User: The target is a DUF559 domain-containing protein from Myxococcia.

Target sequence: MKRKRVKPILRQRAAELRKNETSTEIVLWKYLRKKRMCGLTFRRQHPIGDFIVDFYCPKIGLVIELDGLVHKTQQERDVERSRLLQAIGCTIIRFENHLVFEQLDLVLGNIRTVCLALSSKG

Starting nanobody: QVQLQESGGGLVQPGGSLRLSCAASGRTFSNNAMSWFRQAPGKEREFVATAAGIVVNTFYADSVQGRFTVSRDNAKNTVYLQMNSLKPEDTAVYYCAISGAGGPPYLYDYWGQGTQVTVSS

Backbone model:
């Protein structure tokens, strides 16, 4: 009895979705790793308090998050998460995943501008 | 061809206010970071404020935090700097700068010619 045929298809689709999210992270990581962004150290999937964030720069307290589709419910959760991270002393910025592919240079320019601004605080 | 034109500078007494404008022409900069810098005589150019563009965050140098406010009007392709509670140490030439679409080695591709702000009694 092949009662789990749909199960293998669902596993394949879940793996493809994780691969797509990994691809976006891999693209951005190429520019953040090895101190390539303003000479700052970034870490991936880093725990801060009760959260695991996509990218984190400890020196300036910067959190960068890559979000999937923009929905009203997702926006409300993102605002709450940002407030909680800010209460711990972090600055959080968010980019929709499609911008990483469609407007990479502008995403990088925004990140660089934020890094320099936060570094000037001292 | 891209051009940035600052305006709104002048002479003001300590405690006064000024509003600087920087109008961009040649292309639209809706998602580009727009920033203000200043340079006092005999000093290096220093960061003042930025409106980051894609992200809605604004950032300020410590020396101006709480006194200056950066804002933008994308329909007018313009960035503003509201300067309140001005001090003599704010005296400088103020420049606007816009980050282009360039990669990591080129942070700001476009610069204005500057507008003088003088805070003196």
């Amino acid at each position: 009895m092949k009662r789990k045929r749909v199960k293998p298809i669902l596993r394949q689709r879940a793996a493809e979705l994780r691969k797509n999210e990994t691809s976006t992270e891999i693209v951005l990581w190429k520019y953040l790793r090895k101190k390539r962004m303003c000479g700052l150290t970034f870490r991936r999937q880093h725990p801060i308090g009760d959260f695991i964030v996509d990218f984190y720069c400890p020196k300036i307290g910067l959190v960068i998050e890559l979000d999937g589709l923009v929905h009203k419910t997702q926006q409300e959760r993102d605002v709450e998460r940002s407030r909680l991270l800010q209460a711990i002393g972090c600055t959080i910025i968010r980019f929709e995943n499609h911008l990483v592919f469609e407007q990479l240079d502008l995403v990088l320019g925004n990140i660089r501008t934020v890094c320099l601004a936060l570094s000037s605080k001292g | 061809q891209v051009q940035l034109q600052e305006s709104g500078g002048g002479l003001v007494q300590p405690g006064g206010s000024l509003r600087l404008s920087c109008a961009a022409s040649g292309r639209t900069f809706s998602n580009n970071a727009m920033s203000w810098f200043r340079q006092a005589p005999g000093k290096e150019r220093e960061f003042v404020a930025t409106a980051a563009g894609i992200v809605v965050n604004t950032f300020y140098a410590d020396s101006v935090q709480g006194r200056f406010t950066v804002s933008r009007d994308n329909a007018k392709n313009t960035v503003y700097l509201q300067m309140n509670s001005l001090k003599p140490e704010d005296t400088a030439v103020y420049y606007c700068a816009i980050s282009g679409a360039g990669g990591p080695p080129y942070l700001y591709d476009y610069w204005g010619q500057g507008t003088q702000v003088t805070v003196s009694s």

Model: All structures and binding effects here are computed predictions, not measurements.

User: Numbering sequentially, the first mutant changes binder A to G at positions 52 and 101. A52's backbone hydrogen-bonds to target N110, and A101 grazes target D105 and L106. Would this tighten or loosen the grip?

Model: It is predicted to tighten it, making this the current lead. Both glycines make only faint contact, but binder G53 gains a backbone hydrogen bond to target N110. Added flexibility may help the loops settle, though neither mutation is tested alone.

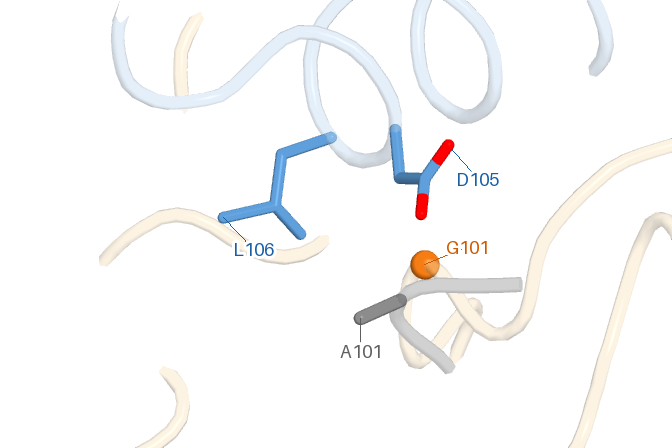
A to G at position 101 beside target D105 and L106, with the old side chain gray, the new orange and target residues blue. Only one of the repeated predictions is pictured each time, with dashes for its possible hydrogen bonds; the text goes by what most predictions agree on, which may be fewer bonds.

User: Binder P104 skims target R112. Is P to D at position 104 tolerated without loss of affinity?

Model: No, predicted affinity falls. D104 finds no stable partner, and the binder loses contacts with target Q103, T113 and L116, perhaps because the loops shift.

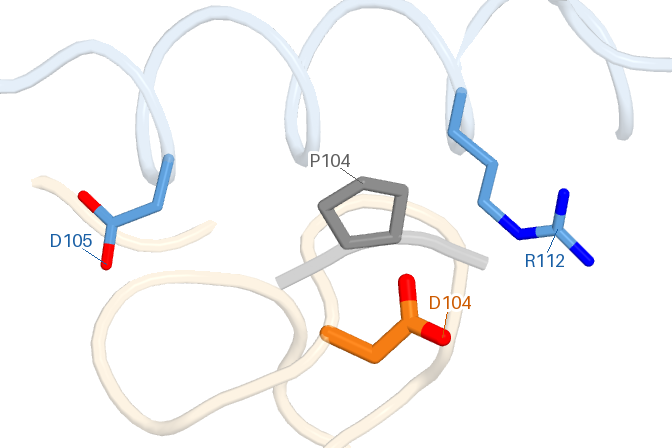
P to D at position 104, with target D105 and R112.

User: Binder G52 brushes target N110, while V55 rests on target I93, F95 and N110, also bonding to N110 through its backbone. Should I worry about G to Q at position 52 with V to P at position 55?

Model: Yes, binding is predicted to worsen greatly, and no reliable complex emerges. Glutamine may crowd the loop, or proline may disrupt its backbone bonding.

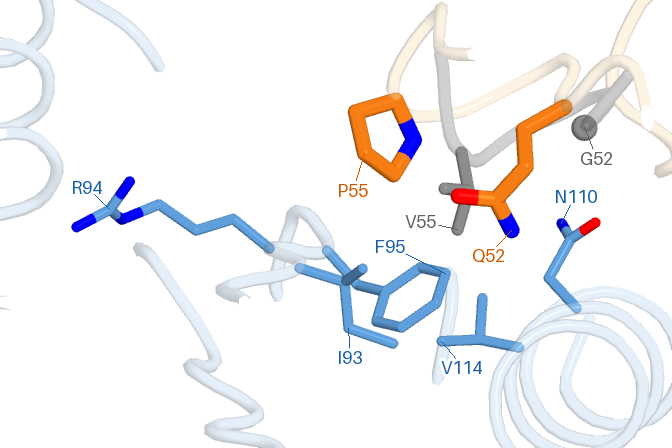
G to Q at position 52 and V to P at position 55, with target I93, F95 and N110.

User: Back at binder P104, on the fringe of target R112, evaluate P to Y at position 104.

Model: Predicted affinity shows no discernible change, so proline stays. Tyrosine also only skims R112, so its ring apparently adds little.

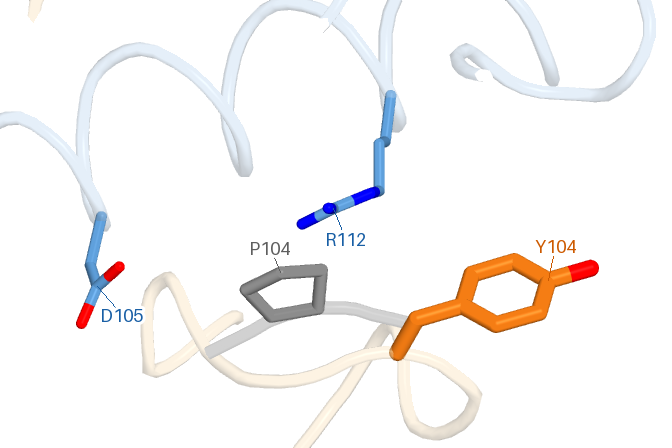
P to Y at position 104, with target D105 and R112.

User: Binder A33 sits against target T113. Could A to F at position 33, in CDR1, boost binding?

Model: No, predicted binding drops sharply. The binder cannot be placed with confidence, possibly because the ring has no room against the target helix.

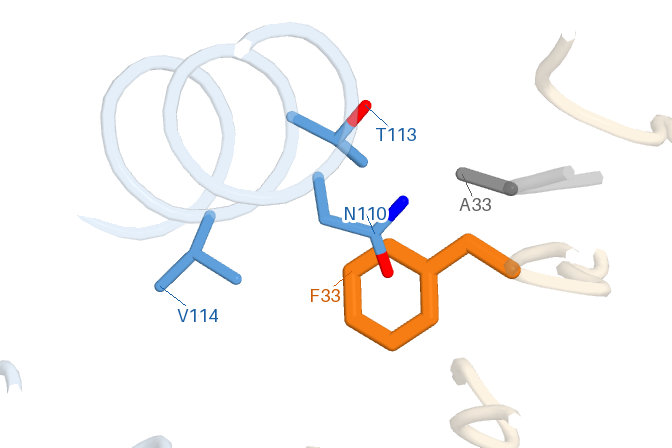
A to F at position 33, with target N110, T113 and V114.

User: Binder A33 meets target T113, and binder N57 grazes target I92 and I93. Would you keep A to E at position 33 with N to E at position 57?

Model: Drop it; predicted binding suffers badly, leaving no dependable arrangement. Burying a charge at either site could be responsible.

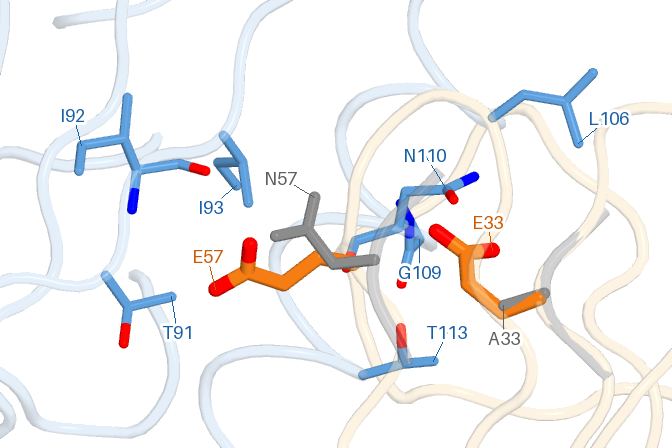
A to E at position 33 and N to E at position 57, overlaid on the earlier pose, with target I92, I93 and T113.

User: Binder G53's backbone bonds to target N110. Would G to R at position 53 tighten or loosen the grip?

Model: It is expected to loosen it greatly, with no convincing complex. This part of CDR2 may need glycine's small size or backbone freedom.

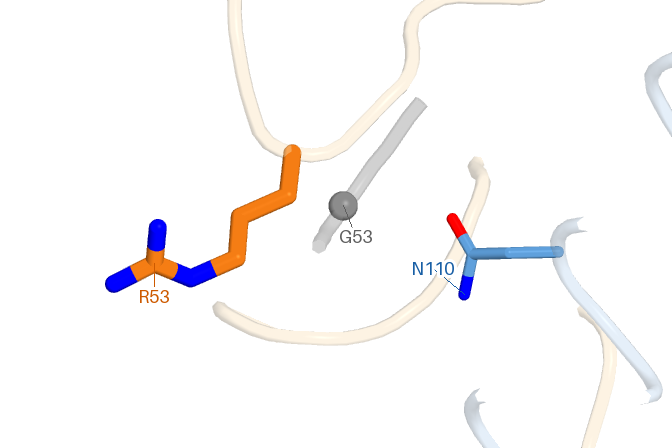
G to R at position 53, overlaid on the earlier pose, with target N110.

User: Is A to L at position 33 tolerated, where the binder meets target T113?

Model: No, much of the predicted affinity is lost, and placement is again uncertain. Together with the phenylalanine and glutamate mutants, this suggests that only a small side chain fits.

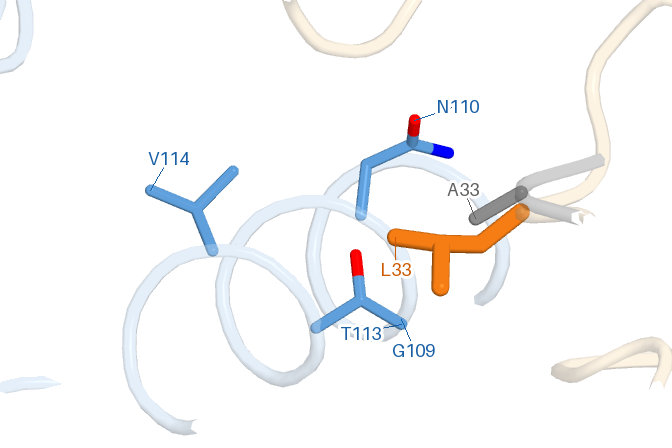
A to L at position 33, overlaid on the earlier pose, with target G109, N110 and T113.

User: Binder T50 lightly touches target T113. I'm worried T to N at position 50 might wreck binding. Should I be?

Model: Yes, binding is predicted to worsen. N50 presses more closely on T113, but hydrogen bonds from binder N31 to target Q103 and binder I54 to target N110 disappear. The local gain may displace neighbouring loops.

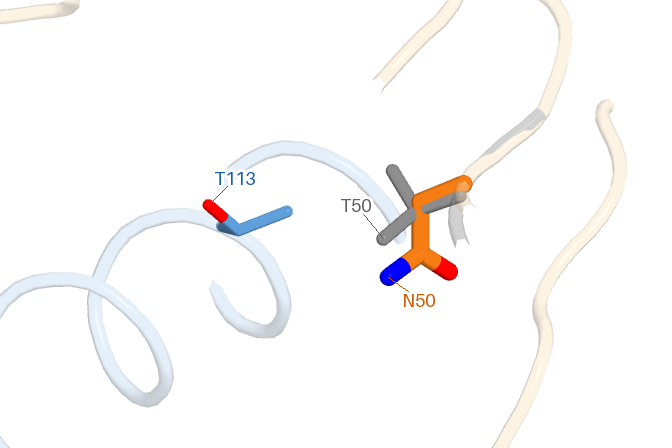
T to N at position 50, with target T113.

User: Binder I54 lies against target F95, L106 and V107, its backbone bonded to N110; binder S99 grazes target G109 and T113. Evaluate I to L at position 54 with S to D at position 99.

Model: Predicted affinity increases, and this becomes the current lead. L54 keeps those contacts and adds packing against target N110. D99 settles against target G109 and T113 and forms a salt bridge with R112. Better shape fit, charge pairing or both could explain the gain.

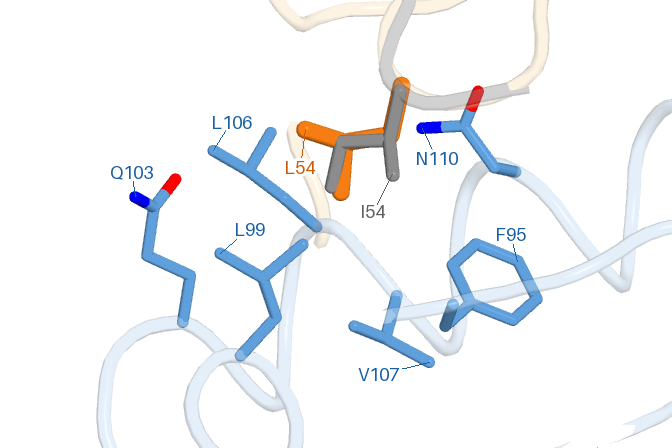
I to L at position 54, with target F95, L106, V107 and N110.

User: Binder F59 covers target T91, V114, A117 and L118, and binder L107 leans on target R112. Could F to Y at position 59 with L to F at position 107 boost binding?

Model: No, the pair is expected to reduce it. F107 still meets target R112, but Y59 loses target T91 and L118. Its hydroxyl may suit this mostly hydrophobic patch poorly, though either mutation could be at fault.

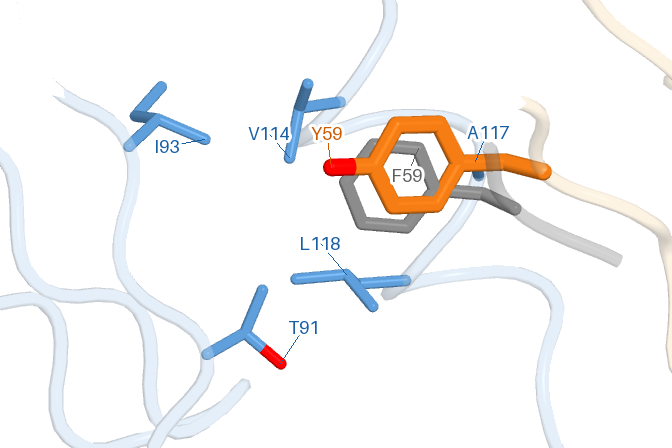
F to Y at position 59, with target T91, V114, A117 and L118.

User: Binder N31 bonds through its backbone to target N110. Would you keep or drop N to G at position 31?

Model: Keep it as the current lead; predicted binding improves. The backbone bond survives, and binder L107 regains contact with target L116. The side chain seems dispensable, though why removing it helps is unclear.

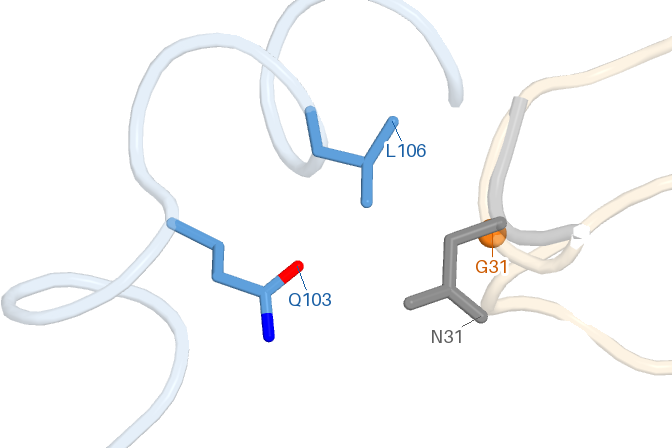
N to G at position 31, with target Q103 and L106.

User: Binder G103 just reaches target R112. Would G to R at position 103 tighten or loosen the grip?

Model: Tighten it, by prediction, so this becomes the current lead. R103 lies against target Y31 and L104 and forms a salt bridge with target D105, whose backbone now bonds to that of binder G102. Arginine's reach and charge probably outweigh the packing lost elsewhere.

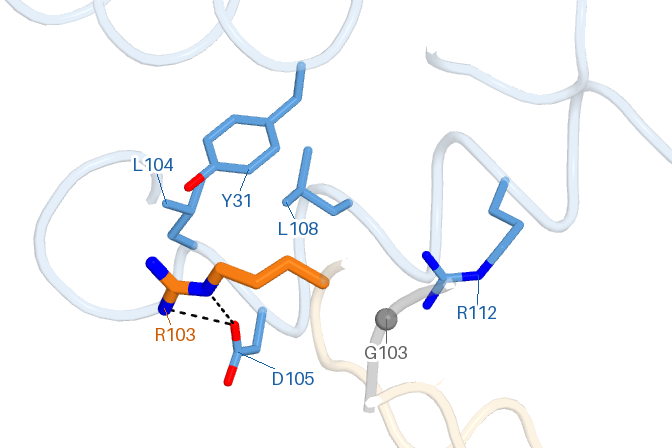
G to R at position 103, with target Y31, L104 and D105.

User: Binder P104 now has no lasting target contact. Is P to E at position 104 tolerated?

Model: Yes, with predicted affinity about unchanged, so the current lead stands. The backbones of binder E104 and Y106 bond to target R112, without evident benefit. Aspartate fares worse here, but in an earlier design, so charge alone is a doubtful explanation.

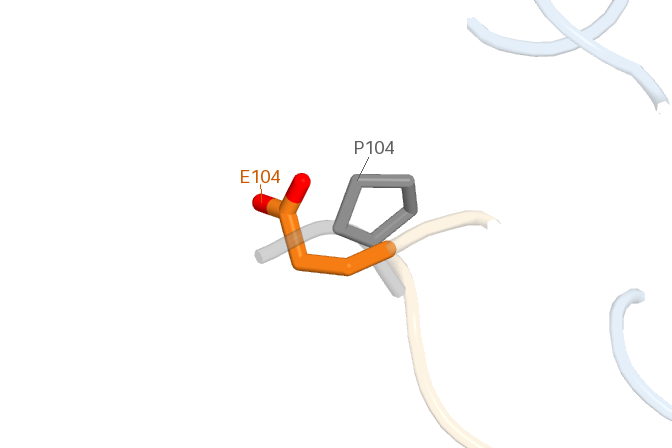
P to E at position 104, with no target residue near enough to draw.

User: Binder Y106 has no stable partner, and L107 only brushes target R112. Should I worry about Y to P at position 106 with L to Q at position 107?

Model: No, predicted binding stays about level, and the pair is not carried forward. P106 gains packing and a backbone bond with target R112, while Q107 has no steady contact. Binder R103 loses target L104 and its salt bridge to D105, so gains and losses may cancel.

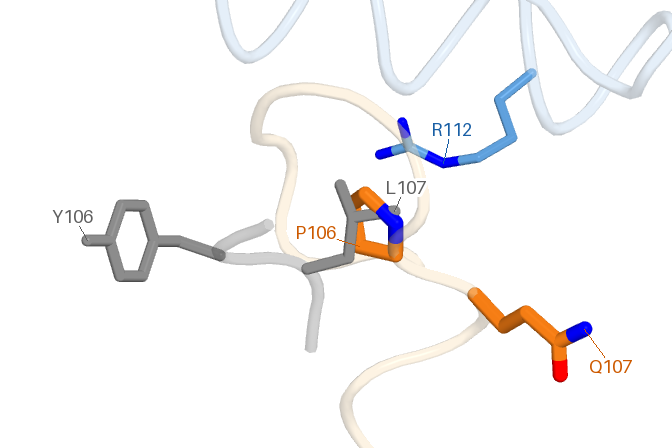
Y to P at position 106 and L to Q at position 107, with target R112 and the old binder overlaid on the new pose.

User: Binder N57 now hydrogen-bonds to the backbone of target I92. Evaluate N to I at position 57.

Model: Predicted affinity decreases steeply. I57 only grazes target I92 and I93, and the bond between binder G102 and target D105 also goes. Isoleucine's side chain cannot hydrogen-bond, which probably removes an anchor on the target strand.

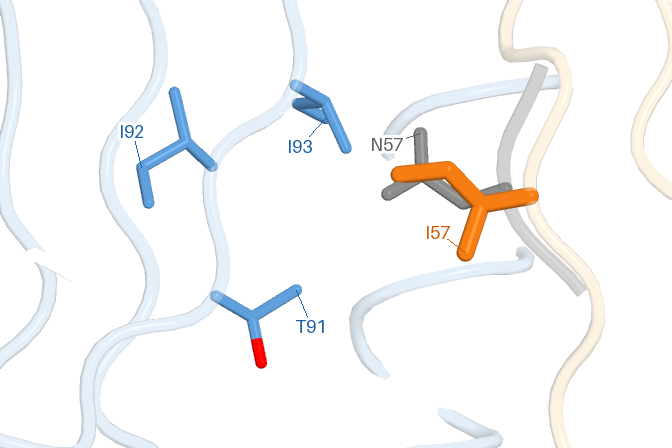
N to I at position 57, with target T91, I92 and I93.

User: Which design comes out best overall?

Model: The one carrying G31, G52, L54, D99, G101 and R103. It is predicted to bind far better than the start, with a confidently modelled interface.

Final sequence: QVQLQESGGGLVQPGGSLRLSCAASGRTFSGNAMSWFRQAPGKEREFVATAGGLVVNTFYADSVQGRFTVSRDNAKNTVYLQMNSLKPEDTAVYYCAIDGGGRPPYLYDYWGQGTQVTVSS

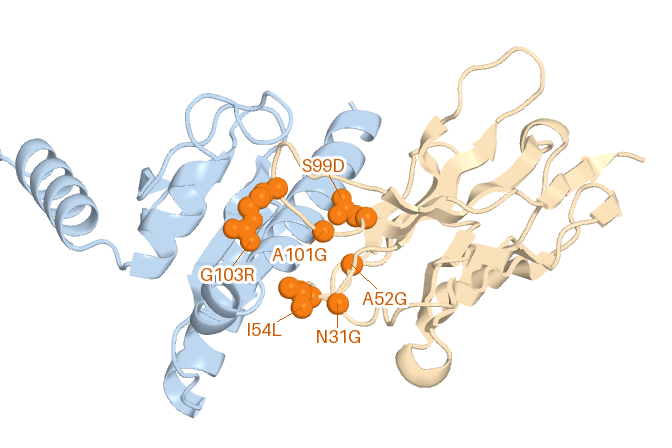
The final complex, with the target pale blue, the binder pale orange and side chains differing from the start as orange spheres.

User: What does this target want from a binder?

Model: The predictions favor hydrophobic CDR2 side chains: binder L54 and V55 around target F95, and binder F59 over target V114, A117 and L118. Target N110 is held by backbone bonds from binder positions 31 and 53 to 55, with glycine favored at 31 and 53.

They also favor matched polar partners: binder N57 with the backbone of target I92, acidic binder D99 with target R112, and long, basic binder R103 with target D105.

They argue against bulk at binder 33, where alanine fits against target T113, and against arginine at 53, isoleucine at 57, asparagine at 50 and aspartate at 104. Binder Q52 with P55, and Y59 with F107, are disfavored as pairs.